# Mutating a minibinder against a GpE family phage tail protein

Target, a GpE family phage tail protein: MRAPSDQPPSKETQTLDLALRPLDEVLLLVLKIQPSEIAELDMDDYWHWIDAAEREIKRRVDATKQS

Starting binder: PYKDAGNPEKMIGSIKRGLDRLERENADNPDIVAAARKLKEALDIVEQNPDQPVDIEKLREDVSAAIRANPGSIEALIIESVIEMVEVIQAQRQ

Folding the sequences together gives this model.
């Protein structure tokens, strides 16, 4: 559950949250970035962290491959 | 990304930059390249013609090859999330 705030999120923010939920889960599960930290990112920073998560996933996949 | 929820012009620009990166990083995957380009076209329409909504179901169909070919990948998740963001931005401009 997200921490409560003094202002309820707008309808636009709520629908954006739903749209980004699968990517937010990647950031949490792969990089351990918490939802409250994600909420503070602008979209460009968000993409940078998504890219970092992709690199980490690739590294984990490559590590499971045997030669 | 939630701070920009009320600023559709800023959101569109940022999403296009994310799609440019997706396209560049996956240049050898034609399904992903096509999906990224289709999503950028949809954002251009939303930006330039806010009174003429993008057909979200057609957009979803147009990018479906990338999603089916890359199930569960981060690229497919990005594509899915961008579709939803197009719908959000379009609704804001109504």
């Amino acid at each position: 559950m997200r921490a409560p705030s003094d202002q309820p999120p707008s309808k636009e923010t709520q629908t954006l949250d739903l749209a980004l939920r699968p990517l937010d889960e990647v950031l949490l599960l792969v990089l351990k970035i918490q939802p409250s930290e994600i909420a503070e990112l602008d979209m460009d920073d968000y993409w940078h962290w998504i890219d970092a998560a992709e690199r980490e996933i690739k590294r984990r996949v490559d590590a499971t491959k045997q030669s | 990304p939630y701070k920009d929820a009320g600023n559709p012009e800023k959101m569109i620009g940022s999403i296009k930059r994310g799609l440019d990166r997706l396209e560049r990083e996956n240049a050898d995957n034609p399904d992903i390249v096509a999906a990224a380009r289709k999503l950028k076209e949809a954002l251009d329409i939303v930006e330039q013609n806010p009174d003429q909504p993008v057909d979200i179901e057609k957009l979803r169909e147009d990018v479906s090859a990338a999603i089916r070919a890359n199930p569960g990948s981060i690229e497919a998740l990005i594509i899915e999330s961008v579709i939803e963001m197009v719908e959000v931005i379009q609704a804001q401009r109504q």

All structures and binding effects here were computed, so they are plausible estimates rather than measurements.

## Step 1: Ser14Val and Val82Leu

In the binder's first helix, Ser14 lay against target Met43 and made a backbone hydrogen bond to target Trp47, which Val82, in helix 4, only grazed. With both mutations in place, predicted binding was about the same as for the parent, the starting design, which was kept. Val14 packed on target Met43, Asp44 and Trp47, and Leu82 reached Trp47. The added packing may have been offset by lost hydrogen bonds, including that at position 14.

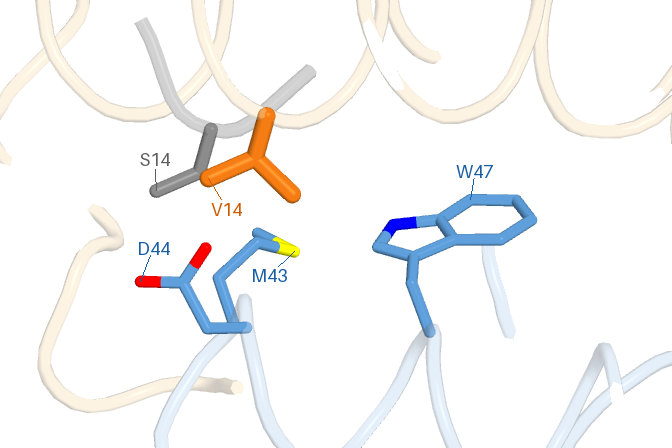
Ser14Val beside target Met43, Asp44 and Trp47, with the old side chain gray, the new one orange and target residues blue. These views use one predicted model apiece and draw its polar contacts as dashes; some don't hold up in repeat predictions, and the text doesn't count them.

## Step 2: Met11Gln and Ser14Asn

Binder Met11, in helix 1, rested on target Leu16, and nearby Ser14 met target Met43 and Trp47. For this binder, the pair was predicted to hinder binding and was dropped. Asn14 preserved the serine's contacts, but Gln11 hardly reached the leucine. A polar amide is plausibly a poorer partner than methionine for that hydrophobic side chain.

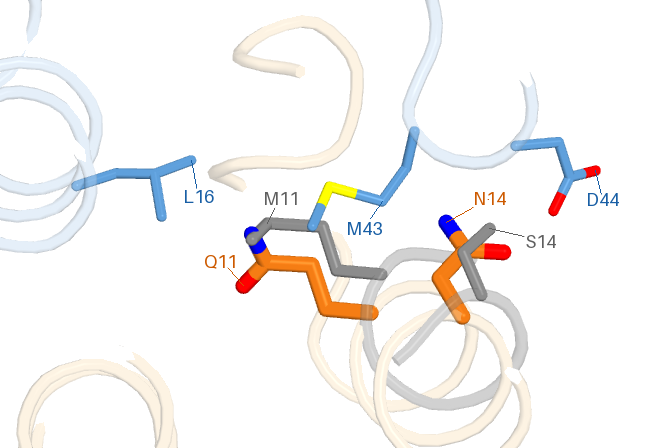
Ser14Asn and Met11Gln near target Leu16, Met43 and Asp44.

## Step 3: Tyr2His and Arg17His

Tyr2, in the binder's N-terminal loop, covered target Thr13, Leu16, Asp17, Leu20 and Ala39 and hydrogen-bonded to Asp17 and Asp24. Binder Arg17, in helix 1, formed a salt bridge with target Asp44. The doubly mutated form gripped the target less tightly in the model and was discarded. His2 held the hydrogen bonds but lost target Thr13, Leu16 and Ala39. His17, shorter than arginine and mostly uncharged, gave up the salt bridge. Either loss could have contributed.

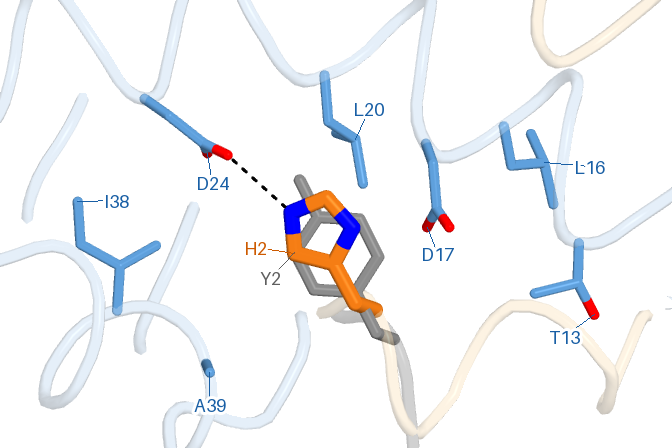
Tyr2His among target Thr13, Leu16, Asp17, Leu20 and Asp24.

## Step 4: Ile74Met and Leu77Met

In binder helix 4, Ile74 packed on target Ile50 and Glu54, while Leu77 skimmed target Pro22, Leu23 and Val26. This variant was computed to bind about as well as the parent, which stayed. Met74 added target Val26, and Met77 settled onto the residues the leucine had skimmed. The cost of ordering flexible methionines may have cancelled the extra contact.

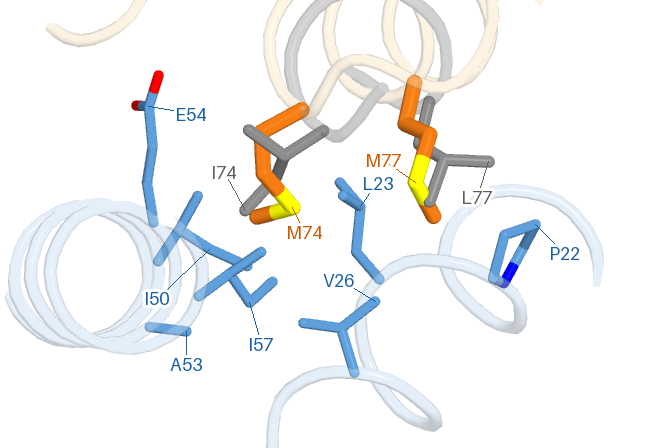
Ile74Met and Leu77Met facing target Pro22, Leu23, Val26, Ile50 and Glu54.

## Step 5: Lys3Asn and Ile15Leu

Binder Lys3, in the loop, lay on target Glu40 and hydrogen-bonded to its backbone. Ile15, in helix 1, brushed target Trp47. Together the mutations probably impaired binding, by the prediction, and were not kept. Leu15 packed on the tryptophan, but Asn3 found no stable partner. Removing a positive side chain from beside an acidic target surface may have outweighed that gain.

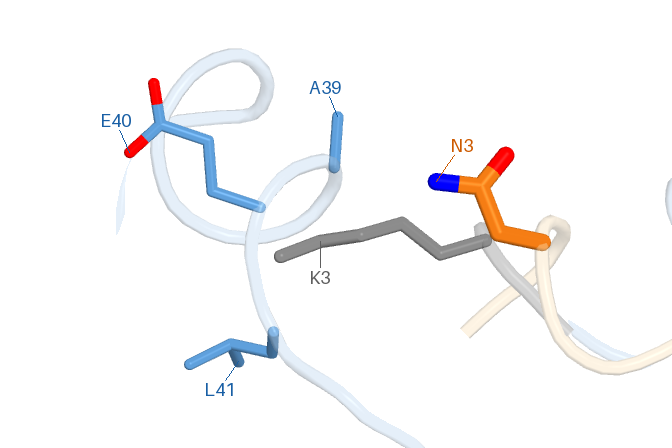
Lys3Asn beside target Ala39, Glu40 and Leu41.

## Step 6: Tyr2Val and Arg17Lys

These mutations replaced the binder's loop tyrosine, which stretched from target Thr13 to Asp24 and Ala39, and the arginine paired with target Asp44. With both in place, modelled binding roughly matched the parent's, and the parent remained. Val2 packed on target Thr13, Leu16 and Asp17 without the hydrogen bonds, and Lys17 kept the salt bridge. Set beside step 3, this suggested that the packing or the charge mattered more than the tyrosine's hydrogen bonds.

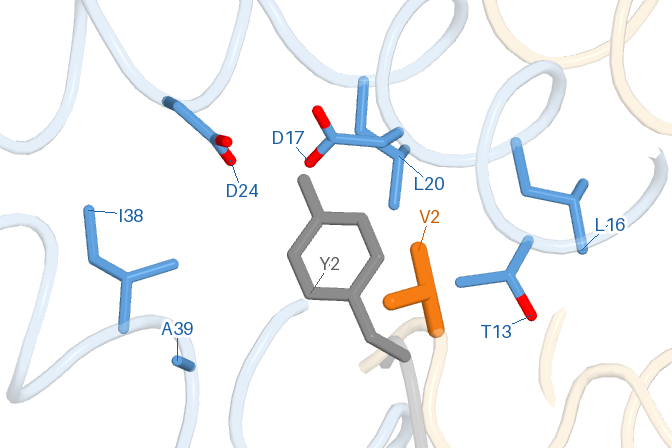
Tyr2Val among target Thr13, Leu16, Asp17, Leu20 and Asp24.

## Step 7: Tyr2Thr and Ser81Met

Binder Tyr2, hydrogen-bonded to target Asp17 and Asp24, was changed along with Ser81, which in helix 4 bonded to the backbone of target Ala19 and touched Leu23. The pair was predicted to be binding-neutral and was not adopted. Thr2 made the same contacts as the similarly shaped valine. Met81 exchanged its hydrogen bond for a hydrophobic patch of target Leu20, Leu23, Met43 and Trp47, while binder Met85 lost Trp47. Gains and losses seemingly balanced.

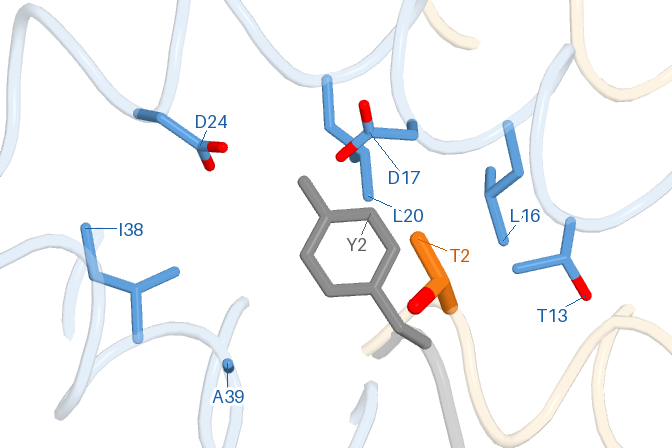
Tyr2Thr among target Thr13, Leu16, Asp17, Leu20 and Asp24.

## Step 8: Pro1Arg and Ile74Trp

The binder's N-terminal Pro1 nestled among target Leu20, Ile38, Leu41, Met43 and Tyr46, and Ile74 lay on target Ile50 and Glu54. The mutated form was predicted to grip far less tightly and was dropped. The model could not place it reliably, so contacts offered no explanation. A charged side chain in a hydrophobic pocket and a bulky ring at position 74 were both possible causes.

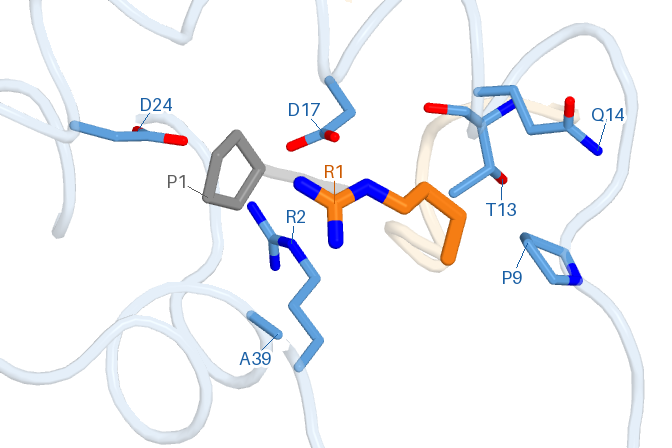
Pro1Arg, with the variant laid onto the parent's pose, near target Thr13, Asp17, Asp24 and Ala39.

## Step 9: Pro1Ile and Met85Gln

Binder Pro1 occupied the pocket around target Ile38 and Tyr46, and Met85, in helix 4, spanned target Leu16, Leu20 and Trp47. The variant's computed binding was close to the parent's, so the parent stayed. Gln85 retained only target Leu16. Ile1 kept most of the pocket and added backbone hydrogen bonds to target Ala39 and Leu41, while binder Lys10 gained a salt bridge to target Asp42. These additions may have compensated.

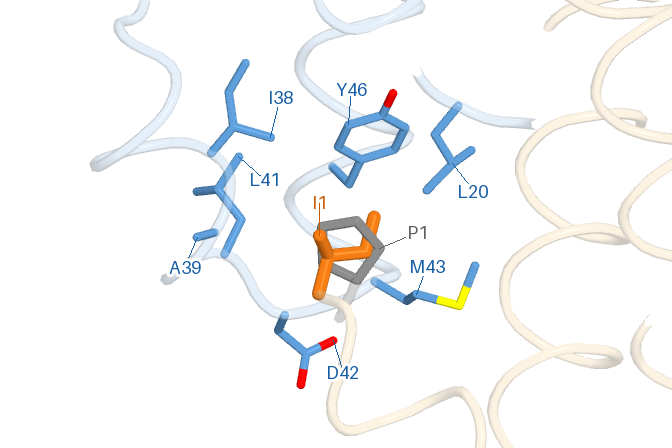
Pro1Ile among target Leu20, Ile38, Ala39, Leu41, Met43 and Tyr46.

## Step 10: Asp4Val and Ile15Ala

Asp4, in the binder's loop, lightly touched target Asp42 and Met43, as Ile15 did target Trp47. The prediction was that the pair probably impaired binding, and it was discarded. Ala15 packed on the tryptophan, while Val4 met a different partner, target Asp17. Binder Pro1 lost target Leu20, Ile38 and Leu41, suggesting that the loop had shifted at the expense of its hydrophobic anchor.

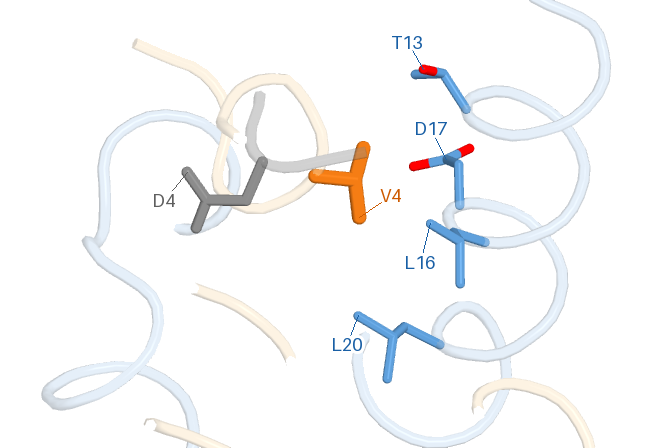
Asp4Val, with the old binder laid onto the new pose, near target Thr13, Leu16, Asp17 and Leu20.

## Step 11: Asp4Ala and Ile74Val

Both the binder's Asp4, at the edge of target Asp42 and Met43, and its Ile74, on target Ile50 and Glu54, were shortened. With these mutations, predicted binding stayed near the parent's, and neither was carried forward. Ala4 had no lasting contact, and Val74 touched only target Glu54. Binder Lys3 gained a salt bridge to target Glu40, and binder Ser14 bonded to target Asp44, perhaps covering a small loss of packing.

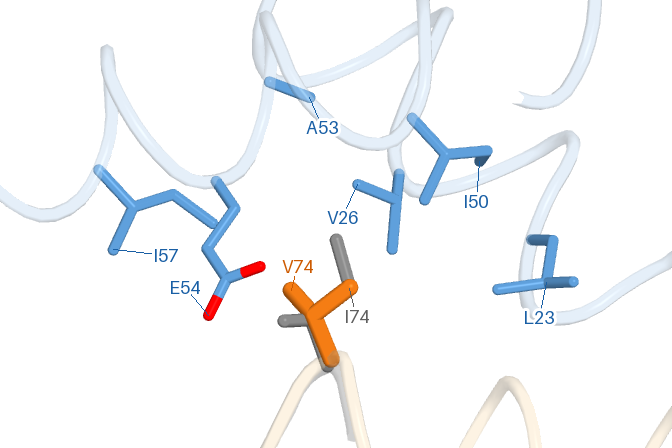
Ile74Val facing target Val26, Ile50 and Glu54.

## Step 12: Glu25Lys and Ile74Val

Binder Glu25, in helix 1, sat close to the like charge of target Asp51, and Ile74 rested on target Ile50 and Glu54. For this binder, the pair was predicted to help binding, and the variant became the parent. Lys25 formed salt bridges with target Asp51 and Glu54, while Val74 again touched only Glu54. Since Ile74Val had brought no gain alongside Asp4Ala, turning repulsion into attraction was the likelier cause, though Glu25Lys was not tested alone.

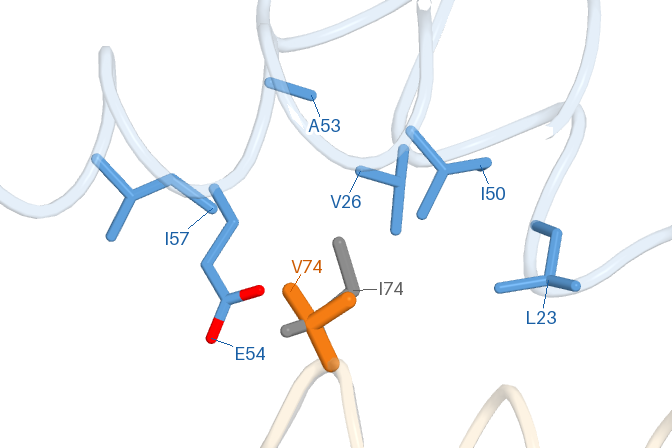
Ile74Val with target Ile50, Ala53, Glu54 and Ile57.

## Step 13: Ser14Tyr and Met85Asn

In the new parent, binder Ser14 met target Met43 and Trp47, and Met85 covered target Leu16, Leu20 and Trp47. The mutated form gripped far less tightly in the model and was dropped. Tyr14 kept the serine's contacts, whereas Asn85 held only target Leu16, and binder Pro1 lost target Leu20. Gln85 had shed the same contacts without a net penalty in step 9, so asparagine's shorter reach, tyrosine's bulk or the disturbed loop may have made the difference.

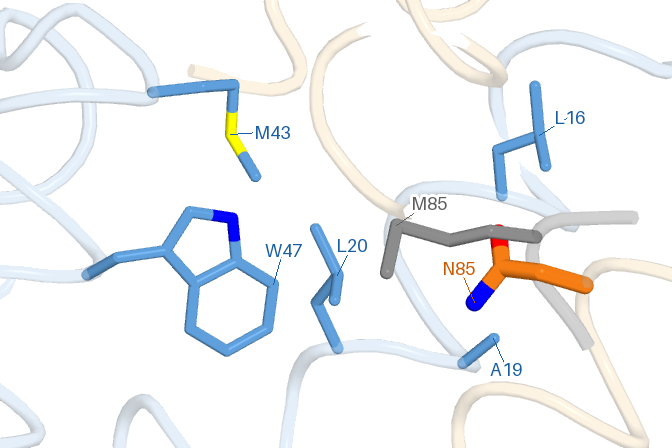
Met85Asn near target Leu16, Leu20, Met43 and Trp47.

## Step 14: Ile78Ala and Ser81Val

In binder helix 4, Ile78 packed on target Leu23, Trp47 and Ile50, and Ser81 hydrogen-bonded to the backbone of target Ala19. The variant was a weaker predicted binder than the parent and was not kept. Ala78 only brushed target Leu23. Val81 lay on target Ala19, Leu20, Pro22 and Leu23 but could not make the hydrogen bond. Since Met81 had lost that bond without net harm in step 7, the missing isoleucine was the stronger suspect.

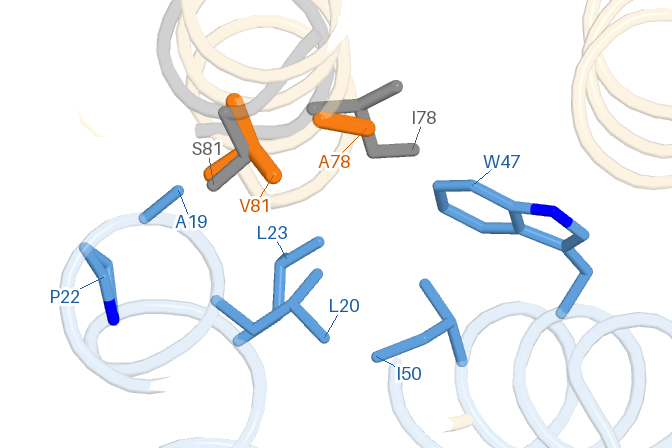
Ser81Val and Ile78Ala against target Ala19, Leu23, Trp47 and Ile50.

## Step 15: Tyr2Ile and Met85Phe

Binder Tyr2 and Met85 both packed on target Leu16 and Leu20, and the methionine also reached Trp47. Replacing them probably impaired binding, according to the model, and the parent stayed. Ile2 moved over to target Met43 and Tyr46, leaving the surface that valine and threonine had held, while binder Pro1 lost target Ile38. Phe85 touched only target Leu16. Hydrophobic character apparently did not suffice without a matching shape.

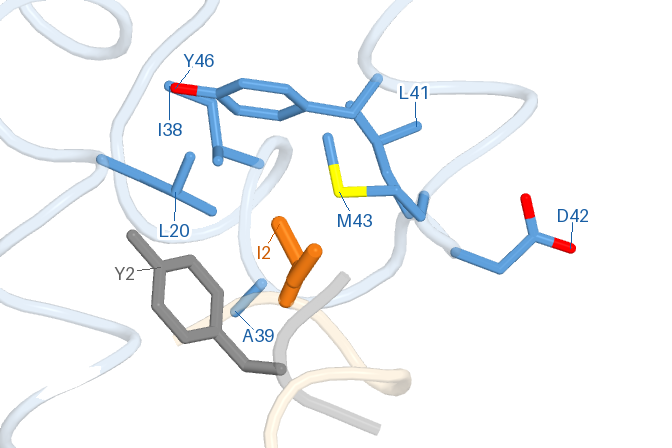
Tyr2Ile near target Leu20, Ile38, Met43 and Tyr46.

## Step 16: Pro1Phe and Met85Ile

Binder Pro1, in its pocket, and Met85, across target Leu16 and Trp47, shared target Leu20. With both mutations in place, computed binding was far weaker than the parent's, and they were discarded. Phe1 reached target Trp47 and made a backbone hydrogen bond to Leu41, but no longer packed on Ile38 or Leu41. Ile85 retained only target Leu20. A large ring and a shorter, branched chain may both have fitted this patch poorly.

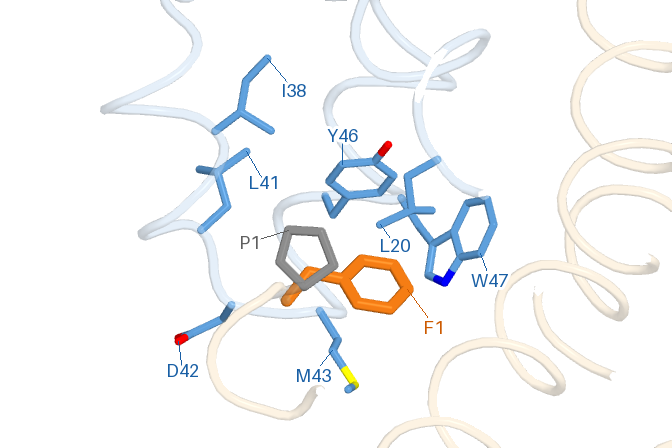
Pro1Phe among target Leu20, Ile38, Leu41, Met43, Tyr46 and Trp47.

## Step 17: Pro1Ala and Glu75Thr

Binder Pro1 filled the target's hydrophobic pocket, while Glu75, in helix 4, lay near the like charge of target Glu54. The pair was binding-neutral in the prediction and was not adopted. Ala1 only skimmed target Ile38, Ala39 and Leu41, and Thr75 hardly touched Glu54. Relief of the repulsion may have offset the emptier pocket.

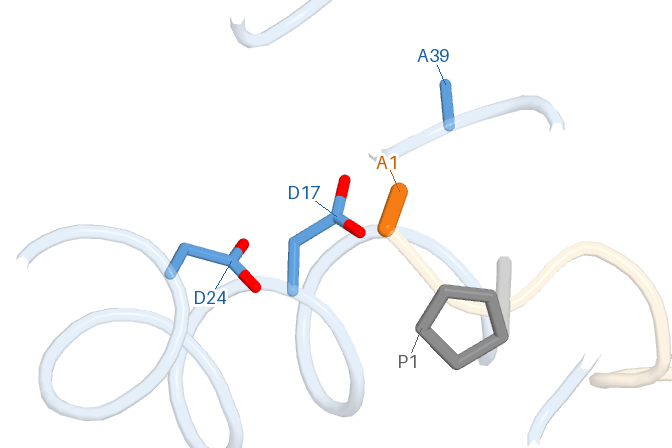
Pro1Ala, with the old binder laid onto the new pose, near target Asp17, Asp24 and Ala39.

## Step 18: Ile15Thr and Glu75Ala

Binder Ile15 grazed target Met43 and Trp47, and Glu75 still faced target Glu54. The mutated form was predicted to grip the target more tightly and became the parent. Thr15 packed on target Trp47, and Ala75 removed the repulsion while making little contact itself. Leu15 and Ala15 had also reached Trp47, in variants with weaker predicted binding, so charge removal seemed the better explanation, although neither mutation was isolated.

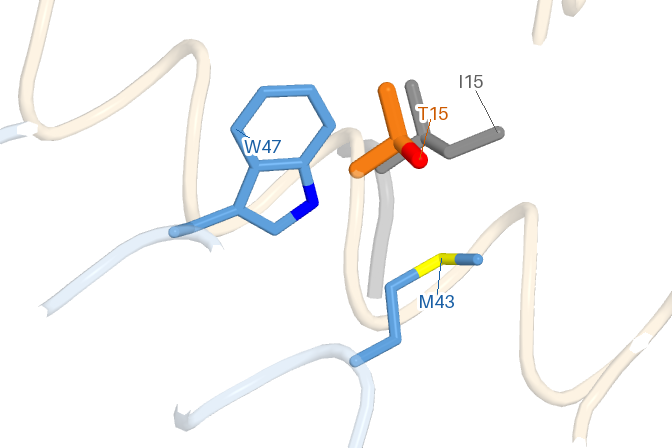
Ile15Thr beside target Met43 and Trp47.

## The final design

The best design carried Glu25Lys and Ile74Val from step 12, and Ile15Thr and Glu75Ala from step 18. Its interface was modelled with confidence, and its predicted binding was far stronger than the starting design's.

Final binder: PYKDAGNPEKMIGSTKRGLDRLERKNADNPDIVAAARKLKEALDIVEQNPDQPVDIEKLREDVSAAIRANPGSVAALIIESVIEMVEVIQAQRQ

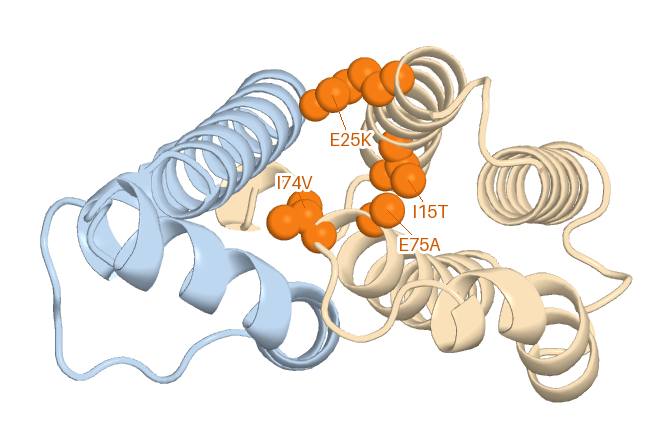
The whole final complex, with the target pale blue, the binder pale orange and side chains that differ from the start as orange spheres.

## What this target wants from a binder

The predictions favored a well-fitted hydrophobic center. Binder Ile78 and Met85, supported by Met11, covered target Leu16, Leu20, Leu23, Met43, Trp47 and Ile50. The loop suited proline or isoleucine at position 1, in the pocket by target Ile38 and Tyr46, and tyrosine, valine or threonine at position 2, against target Thr13, Leu16 and Asp17.

Around this center, the target's acidic residues favored positive or neutral partners: lysine at binder position 3 by target Glu40, arginine or lysine at 17 by Asp44, lysine at 25 by Asp51 and Glu54, and a small uncharged residue at 75.

The predictions argued against acidic side chains facing target Asp51 and Glu54, and extra hydrophobic contact brought no evident gain. With the caution that all mutations came in pairs, they also disfavored arginine or phenylalanine at binder position 1, large rings at 14 and 74, alanine at 78, and asparagine, isoleucine or phenylalanine at 85.